# Nanobody design against a Solobacterium PTS EIIA type-4 domain-containing protein

Target: MIPILIATHGGLAKAYFETAELLAGSITDVYTIGLYHEDSVDEFANSIEKIITDNEHLLIFVDILGGSPCISVAKNIKKGLDCECIVGINLPLFLEALTSRGSLQSARQLKEIILEFKDESILDLKKL

Starting nanobody (both chains numbered sequentially): DVQLVESGGGLVQAGGSLRLSCAASGFTSGYYTEYWGRQAPGKGREWVSGIEEVAGGTAYASSVKGRFTISRDNAKNTLYLQMNNLKPEDTALYYCVKDYLDLDSDSDDLSFYEYWGQGTQVTVSS

This is the structural model for those sequences.
Amino acid sequence: MIPILIATHGGLAKAYFETAELLAGSITDVYTIGLYHEDSVDEFANSIEKIITDNEHLLIFVDILGGSPCISVAKNIKKGLDCECIVGINLPLFLEALTSRGSLQSARQLKEIILEFKDESILDLKKL
Amino acid sequence: DVQLVESGGGLVQAGGSLRLSCAASGFTSGYYTEYWGRQAPGKGREWVSGIEEVAGGTAYASSVKGRFTISRDNAKNTLYLQMNNLKPEDTALYYCVKDYLDLDSDSDDLSFYEYWGQGTQVTVSS
């Protein structure tokens, strides 16, 4: 099972996990971490590093390009740690990751599928 | 080229104040986080305080919270550390670090860089 980490500011990561459990039932091999006001960014980055090293084929979602979650993952990738990262998340993308991960061999394959799906995840309702 | 230059260190009596500066140059377009660290003689490095550009969040080590204030002047591309009520235990070489994600690189590889200043000495006498 390809593990997934959601790393965000505040309670956003936990909310994605809880909402996915509401919709799809019990979920395993999903980690969440949130950066709150006054949290140490250094300790936050160290927690991400531990999750990456403990989990082969980790796919990471982060909330905002250039935010601390994004930069923390970039730092670990530069150090040579093995993971894949998507900048940006919505509920359809996360649900697609959960349904597709079981039939795939690597986080890279899963990332490629999610990125190909992204244009179907946000639509103009008036054009349907 | 990218440079970080710290200044504002010196000798001060206990209870005194200093303001450290870290002037950054050579950066173009991208995202970063910044922090101050310190290293006392014969000890390891200690993270002191950090700031995040995007969300503007600040954080402090418990040993300095309430006494030190981190801030940034974006127009001058300069990071500051205001240090009040200094104690002899604050004696250390203070350095700034910038974790930088470069968006203007032509490389297919991730353009992430970690830059370190040379440090400025703070000595607090009793």

All structures and binding effects here were computed rather than measured, so however plausible, they remain predictions.

## The target's L65–S68 loop and the adjoining helix

Y31H, in CDR1 of the nanobody, strengthened the modelled interaction. Histidine lay against the target's L65 and G66, just as tyrosine had, so the contacts did not explain the gain. A smaller polar side chain may sit more comfortably beside this loop, where glycine leaves the backbone exposed. This design became the template, the base for further mutations.

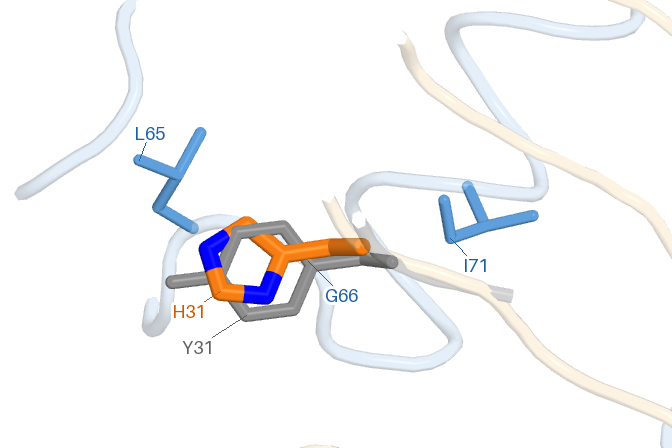
Y31H beside target L65, G66 and I71, with the old side chain in gray, the new one in orange and target residues in blue. Dashes in these pictures mark polar contacts in a single prediction; a bond that most other predictions lack is treated as absent in the text.

With E52Y, in CDR2, the modelled interaction became far weaker. The glutamate had rested against the target's H9 and hydrogen-bonded to it and to both the side chain and backbone of S68. The tyrosine variant could not be placed reliably on the target. A carboxylate can accept several hydrogen bonds in a small space, which a bulky phenol probably could not reproduce.

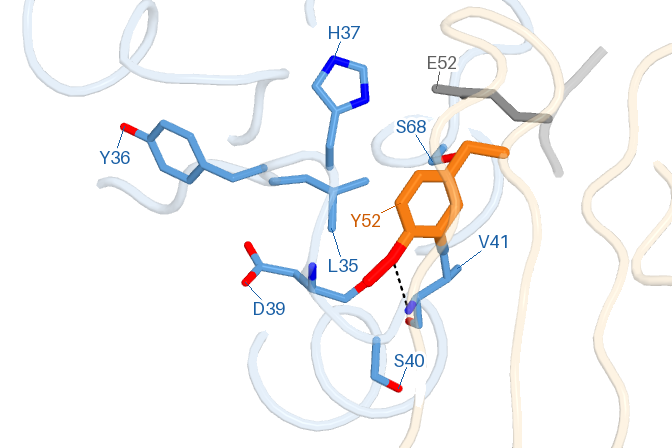
E52Y with target L35 through V41 and S68.

F112V, in CDR3, left the predicted interaction about the same. Valine reached the same helical target residues as phenylalanine: A74, K75 and K78. Elsewhere, the binder's D99 settled against K75 and its L110 backbone hydrogen-bonded to K78, while its T33 lost touch with the target's I71. An aromatic ring seemed dispensable here, but the template kept F112.

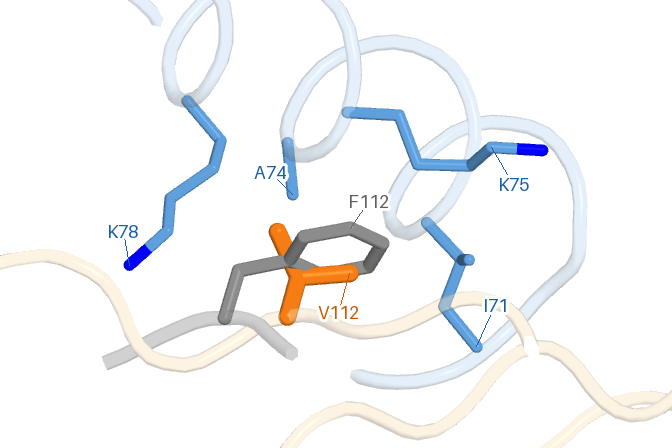
F112V with target I71, A74, K75 and K78.

Y32K, in CDR1, weakened the modelled interaction. Tyrosine had only grazed the target's G66 and I71, and lysine grazed G66 alone, while the binder's V54 picked up a contact with target G67. Such small changes explained little. The ring may have supported the shape of CDR1, or a charge may have been unwelcome near the nonpolar I71.

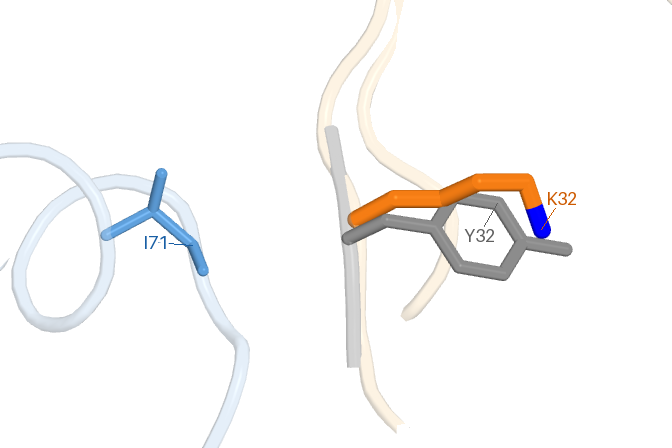
Y32K near target I71.

The combination H31Y/T33L/L110V/F112L also gave a weaker predicted interaction. Y31 still met the target's L65 and G66, L33 met I71, and V110 met A74 and I77. L112 held on to K75 but lost the contacts that phenylalanine had made with A74 and K78. Thinner coverage of the helix could have contributed, as could undoing the earlier histidine mutation, and the design did not separate these effects.

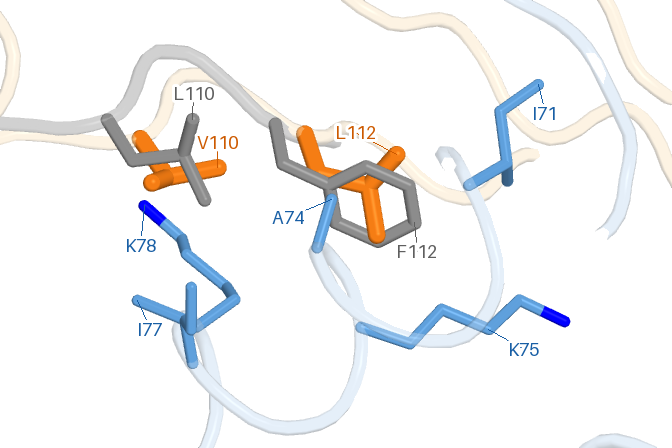
F112L and L110V with target I71, A74, K75, I77 and K78.

## The binder's CDR1 and the surface around target I71

After H31T, the modelled interaction was essentially unchanged. Threonine touched the target's G66 but no longer L65, and the binder's E52 gained contacts with target G67 and S68. Position 31 thus did not appear to need a ring, consistent with a modest polar side chain suiting it better than tyrosine. H31 stayed in the template.

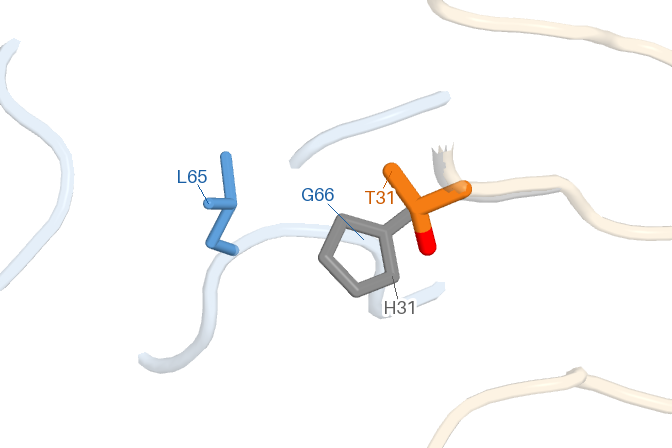
H31T beside target L65 and G66.

V54I/L103W/L110Q/F112W made the modelled interaction much weaker. In the template, V54 had touched the target's G66, L103 had touched L65, and L110 and F112 had together covered A74, K75, I77 and K78. The variant had no dependable binding pose. The tryptophans added considerable bulk, and glutamine put a polar group where leucine had faced a nonpolar patch, but this design alone could not assign the loss to any one mutation.

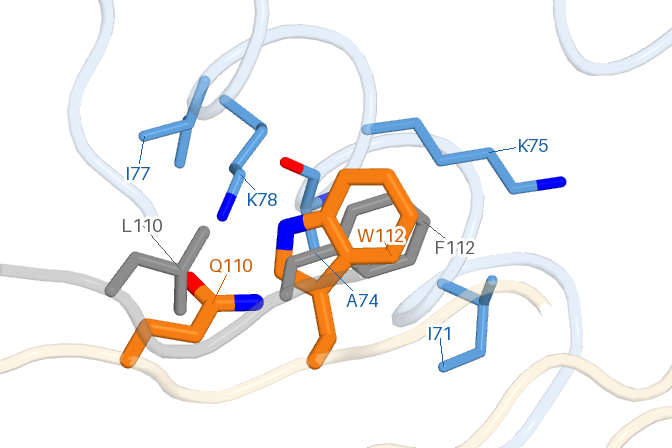
F112W and L110Q with target I71, A74, K75, I77 and K78.

T33L on its own made no appreciable difference to the predicted interaction. Threonine had contacted the target's I71, and leucine extended this to V41 and S68, while the binder's E52 gained contacts with target G67 and S68. There was evidently room for a larger hydrophobic side chain, yet touching more residues brought no benefit. The template retained T33.

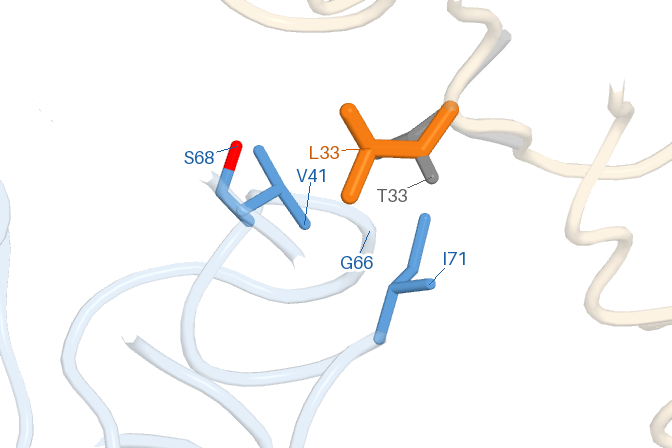
T33L among target V41, G66, S68 and I71.

Made alone, F112W sharply weakened the modelled interaction. Tryptophan still lay against the target's A74, K75 and K78, and the binder's L110 backbone gained a hydrogen bond to K78, so the contacts did not account for the drop. Since valine had been tolerated, the larger indole may simply have fitted poorly against the helix. This mutation could also explain much of the loss in the preceding design that contained it.

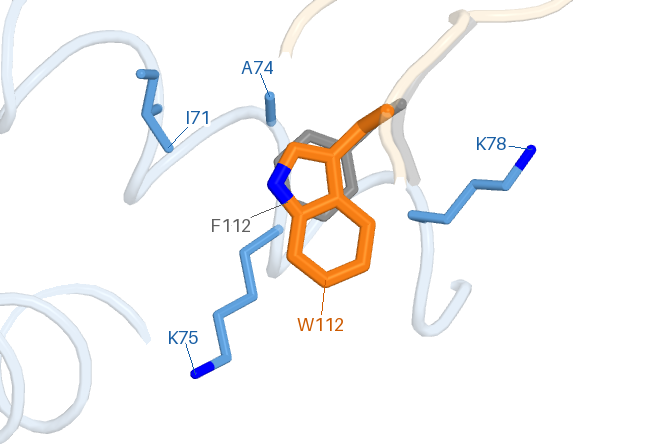
F112W with target I71, A74, K75 and K78.

## The binder's CDR2 and CDR3 near target H9 and L65–C70

The predicted interaction held about steady with V54A, in CDR2. Alanine kept valine's contact with the target's G66, suggesting that a methyl group was enough against this glycine. A salt bridge between the binder's framework K65 and the target's E38 disappeared with no evident net cost. V54 remained in the template.

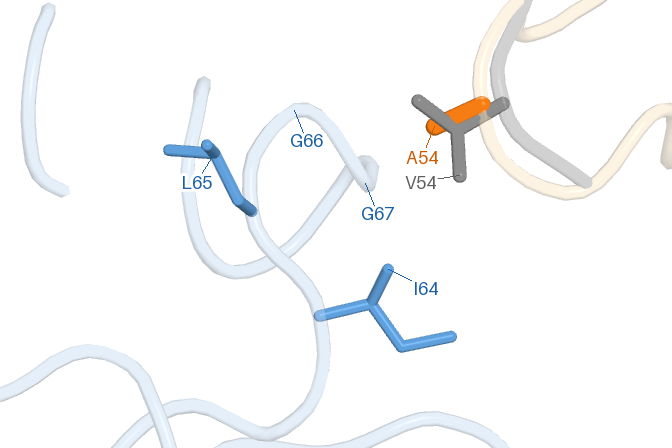
V54A beside target I64, L65, G66 and G67.

L101G, in CDR3, left the modelled interaction far weaker. Leucine had only brushed the target's L65, C70 and I71, yet without it no trustworthy pose emerged. Glycine removes hydrophobic bulk and frees the backbone, so L101 may have held CDR3 in shape or shielded the nearby nonpolar surface. Light contact with the target was a poor guide to whether a residue could be spared.

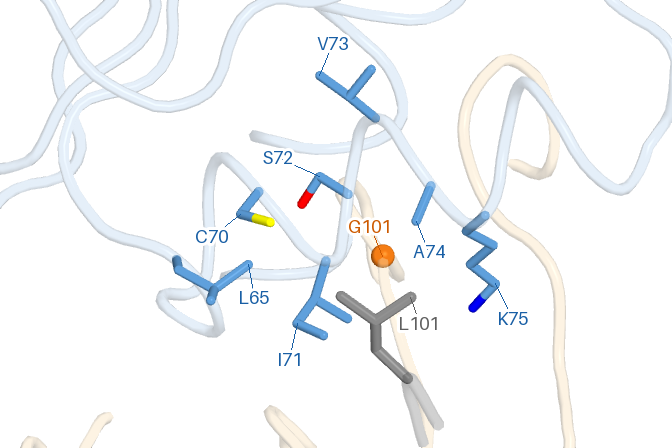
L101G laid onto the template's pose, with target L65 and C70 through K75.

A large weakening of the modelled interaction followed E52R. The glutamate's hydrogen bonds to the target's H9 and S68 were gone, and arginine instead lay against target L35 and hydrogen-bonded to the backbone of D39. The binder's V54 also lost its contact with target G66. Arginine is a long, positive hydrogen-bond donor, and this result, like that for tyrosine, suggested that the site favored a compact acceptor.

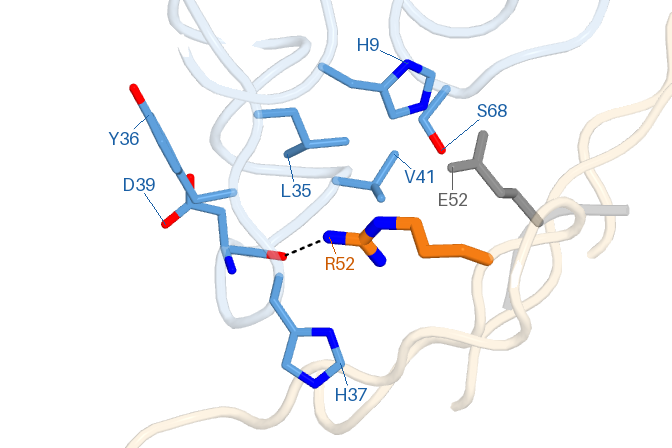
E52R with target H9, L35, H37, D39 and S68.

T33S/E52D/V54T/E114D likewise produced a much weaker predicted interaction. S33 still touched the target's I71, and D52 preserved the hydrogen bonds to H9 and S68, although it now leaned on S68 instead of H9. T54 spread across target I64, G66 and G67 and hydrogen-bonded to the G66 backbone, while the binder's A55 came against H9. In CDR3, D114 lost the salt bridge that E114 had made with target K75.

Shortening both acids may have strained the fit, or the more polar residues at 33 and 54 may have been costly to bury. No single cause could be identified, but keeping the hydrogen bonds at position 52 was not sufficient.

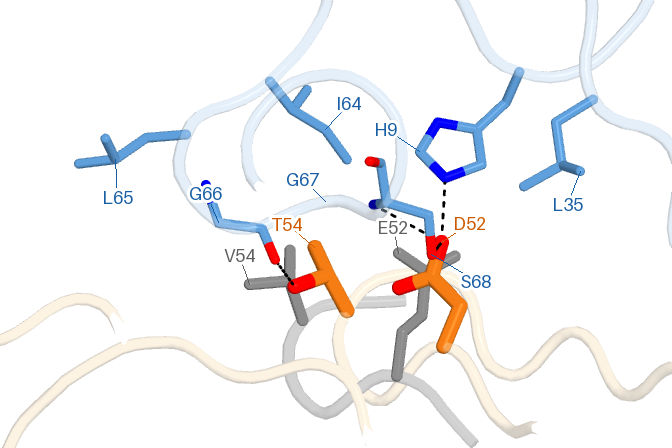
E52D and V54T with target H9, L35 and I64 through S68.

## The binder's CDR3 and the target's two helical faces

With S111E, in CDR3, the modelled interaction grew stronger. Neither serine nor glutamate made a persistent contact with the target, so direct contacts offered no explanation. The neighboring binder residues faced the target's K75 and K78, and an added negative charge might have helped at a distance or altered the loop's conformation. The mutation was carried into the template.

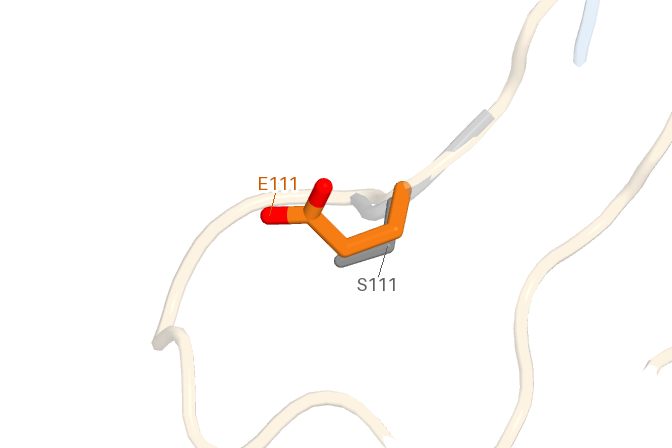
S111E, with no target residue close enough to be drawn.

T33V/A59G/D99Y/L110I strengthened the modelled interaction. The most extensive change was at CDR3 position 99, where aspartate had touched the target's I71 and formed a salt bridge with K75. Tyrosine lay against V41, D42, I71 and K75 and hydrogen-bonded to D42 and K75, spanning two target helices. V33 kept I71 and exchanged S68 for V41, while I110 added K78 to its contacts with A74 and I77. In CDR2, A59 had skimmed target H37 and D39, and glycine skimmed only H37.

Elsewhere, the binder's Y35, W47 and E52 gained contacts with target V41, E38 and S68, respectively, and its E114 lost the salt bridge to K75. A ring covering nonpolar surface while its hydroxyl served charged neighbors plausibly outweighed the lost ion pairs, though none of these mutations was tested alone. This design became the template.

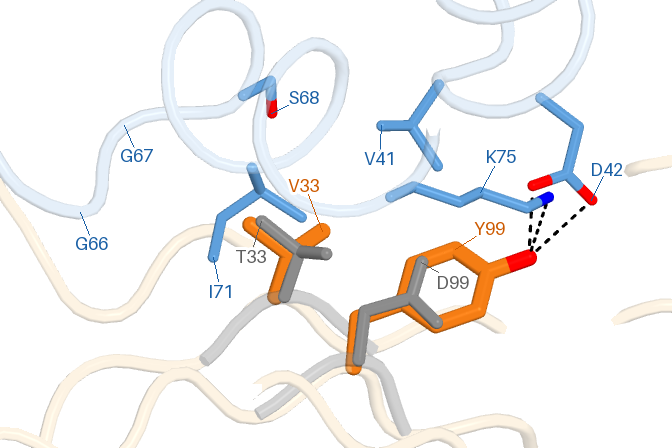
D99Y and T33V with target V41, D42, S68, I71 and K75.

Under V33A/Y35L/T58N/L101N, the modelled interaction weakened greatly. In the template, V33 had covered the target's V41 and I71, and Y35 had lain against V41 and D42, hydrogen-bonding to the latter. T58 had lightly touched target H37, and L101 had done the same with L65, C70, I71 and A74. No convincing pose was found for the variant. Lost hydrophobic bulk, the missing Y35 hydroxyl and another replacement of the sensitive L101 were all possible causes.

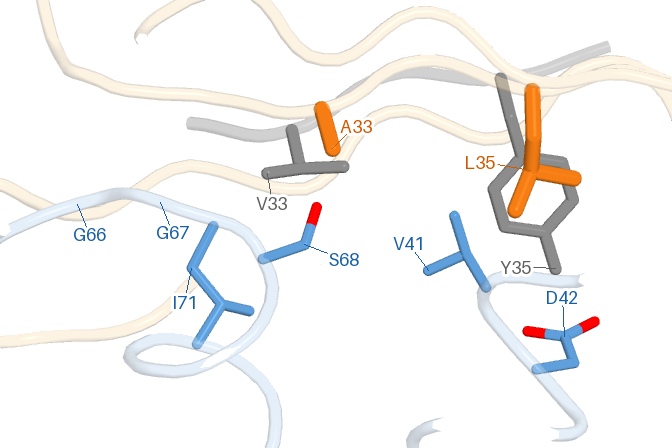
V33A and Y35L with target V41, D42, G66, G67, S68 and I71.

## The complex as a whole

The best design carried Y31H/T33V/A59G/D99Y/L110I/S111E. Its modelled interaction was far stronger than that of the starting nanobody, and its interface was predicted with confidence.

Final nanobody: DVQLVESGGGLVQAGGSLRLSCAASGFTSGHYVEYWGRQAPGKGREWVSGIEEVAGGTGYASSVKGRFTISRDNAKNTLYLQMNNLKPEDTALYYCVKYYLDLDSDSDDIEFYEYWGQGTQVTVSS

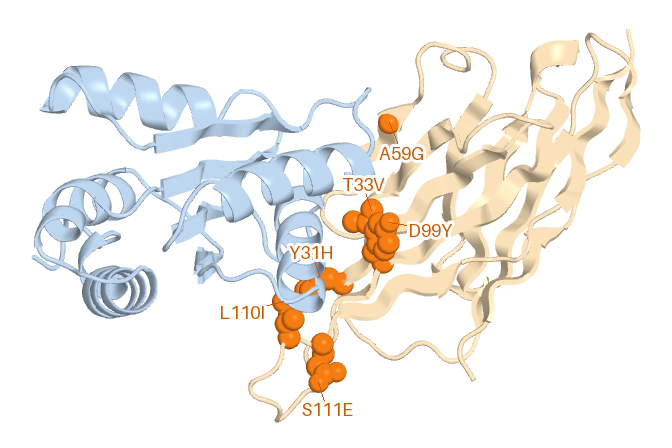
The whole final complex, with the target in pale blue, the binder in pale orange and side chains that differ from the start as orange spheres.

The predictions favored a glutamate at binder position 52 to hydrogen-bond with the target's H9 and S68. Around the target's V41, D42, I71 and K75, they favored a combination of V33, Y35 and Y99, offering nonpolar surface with hydroxyls for the charged residues. The helix face from A74 to K78 suited moderately sized hydrophobic residues: leucine or isoleucine at binder position 110, and phenylalanine or valine at 112.

Beside the target's I64–G66 loop, histidine or threonine served at binder position 31, and valine or alanine at 54. The framework completed the interface, with W47 against target E38–S40 and a backbone hydrogen bond from Y60 to target H37. The predictions also favored keeping the binder's Y32, L101 and E111, despite little or no direct contact. They disfavored tyrosine or arginine at 52, tryptophan at 112, lysine at 32 and glycine at 101.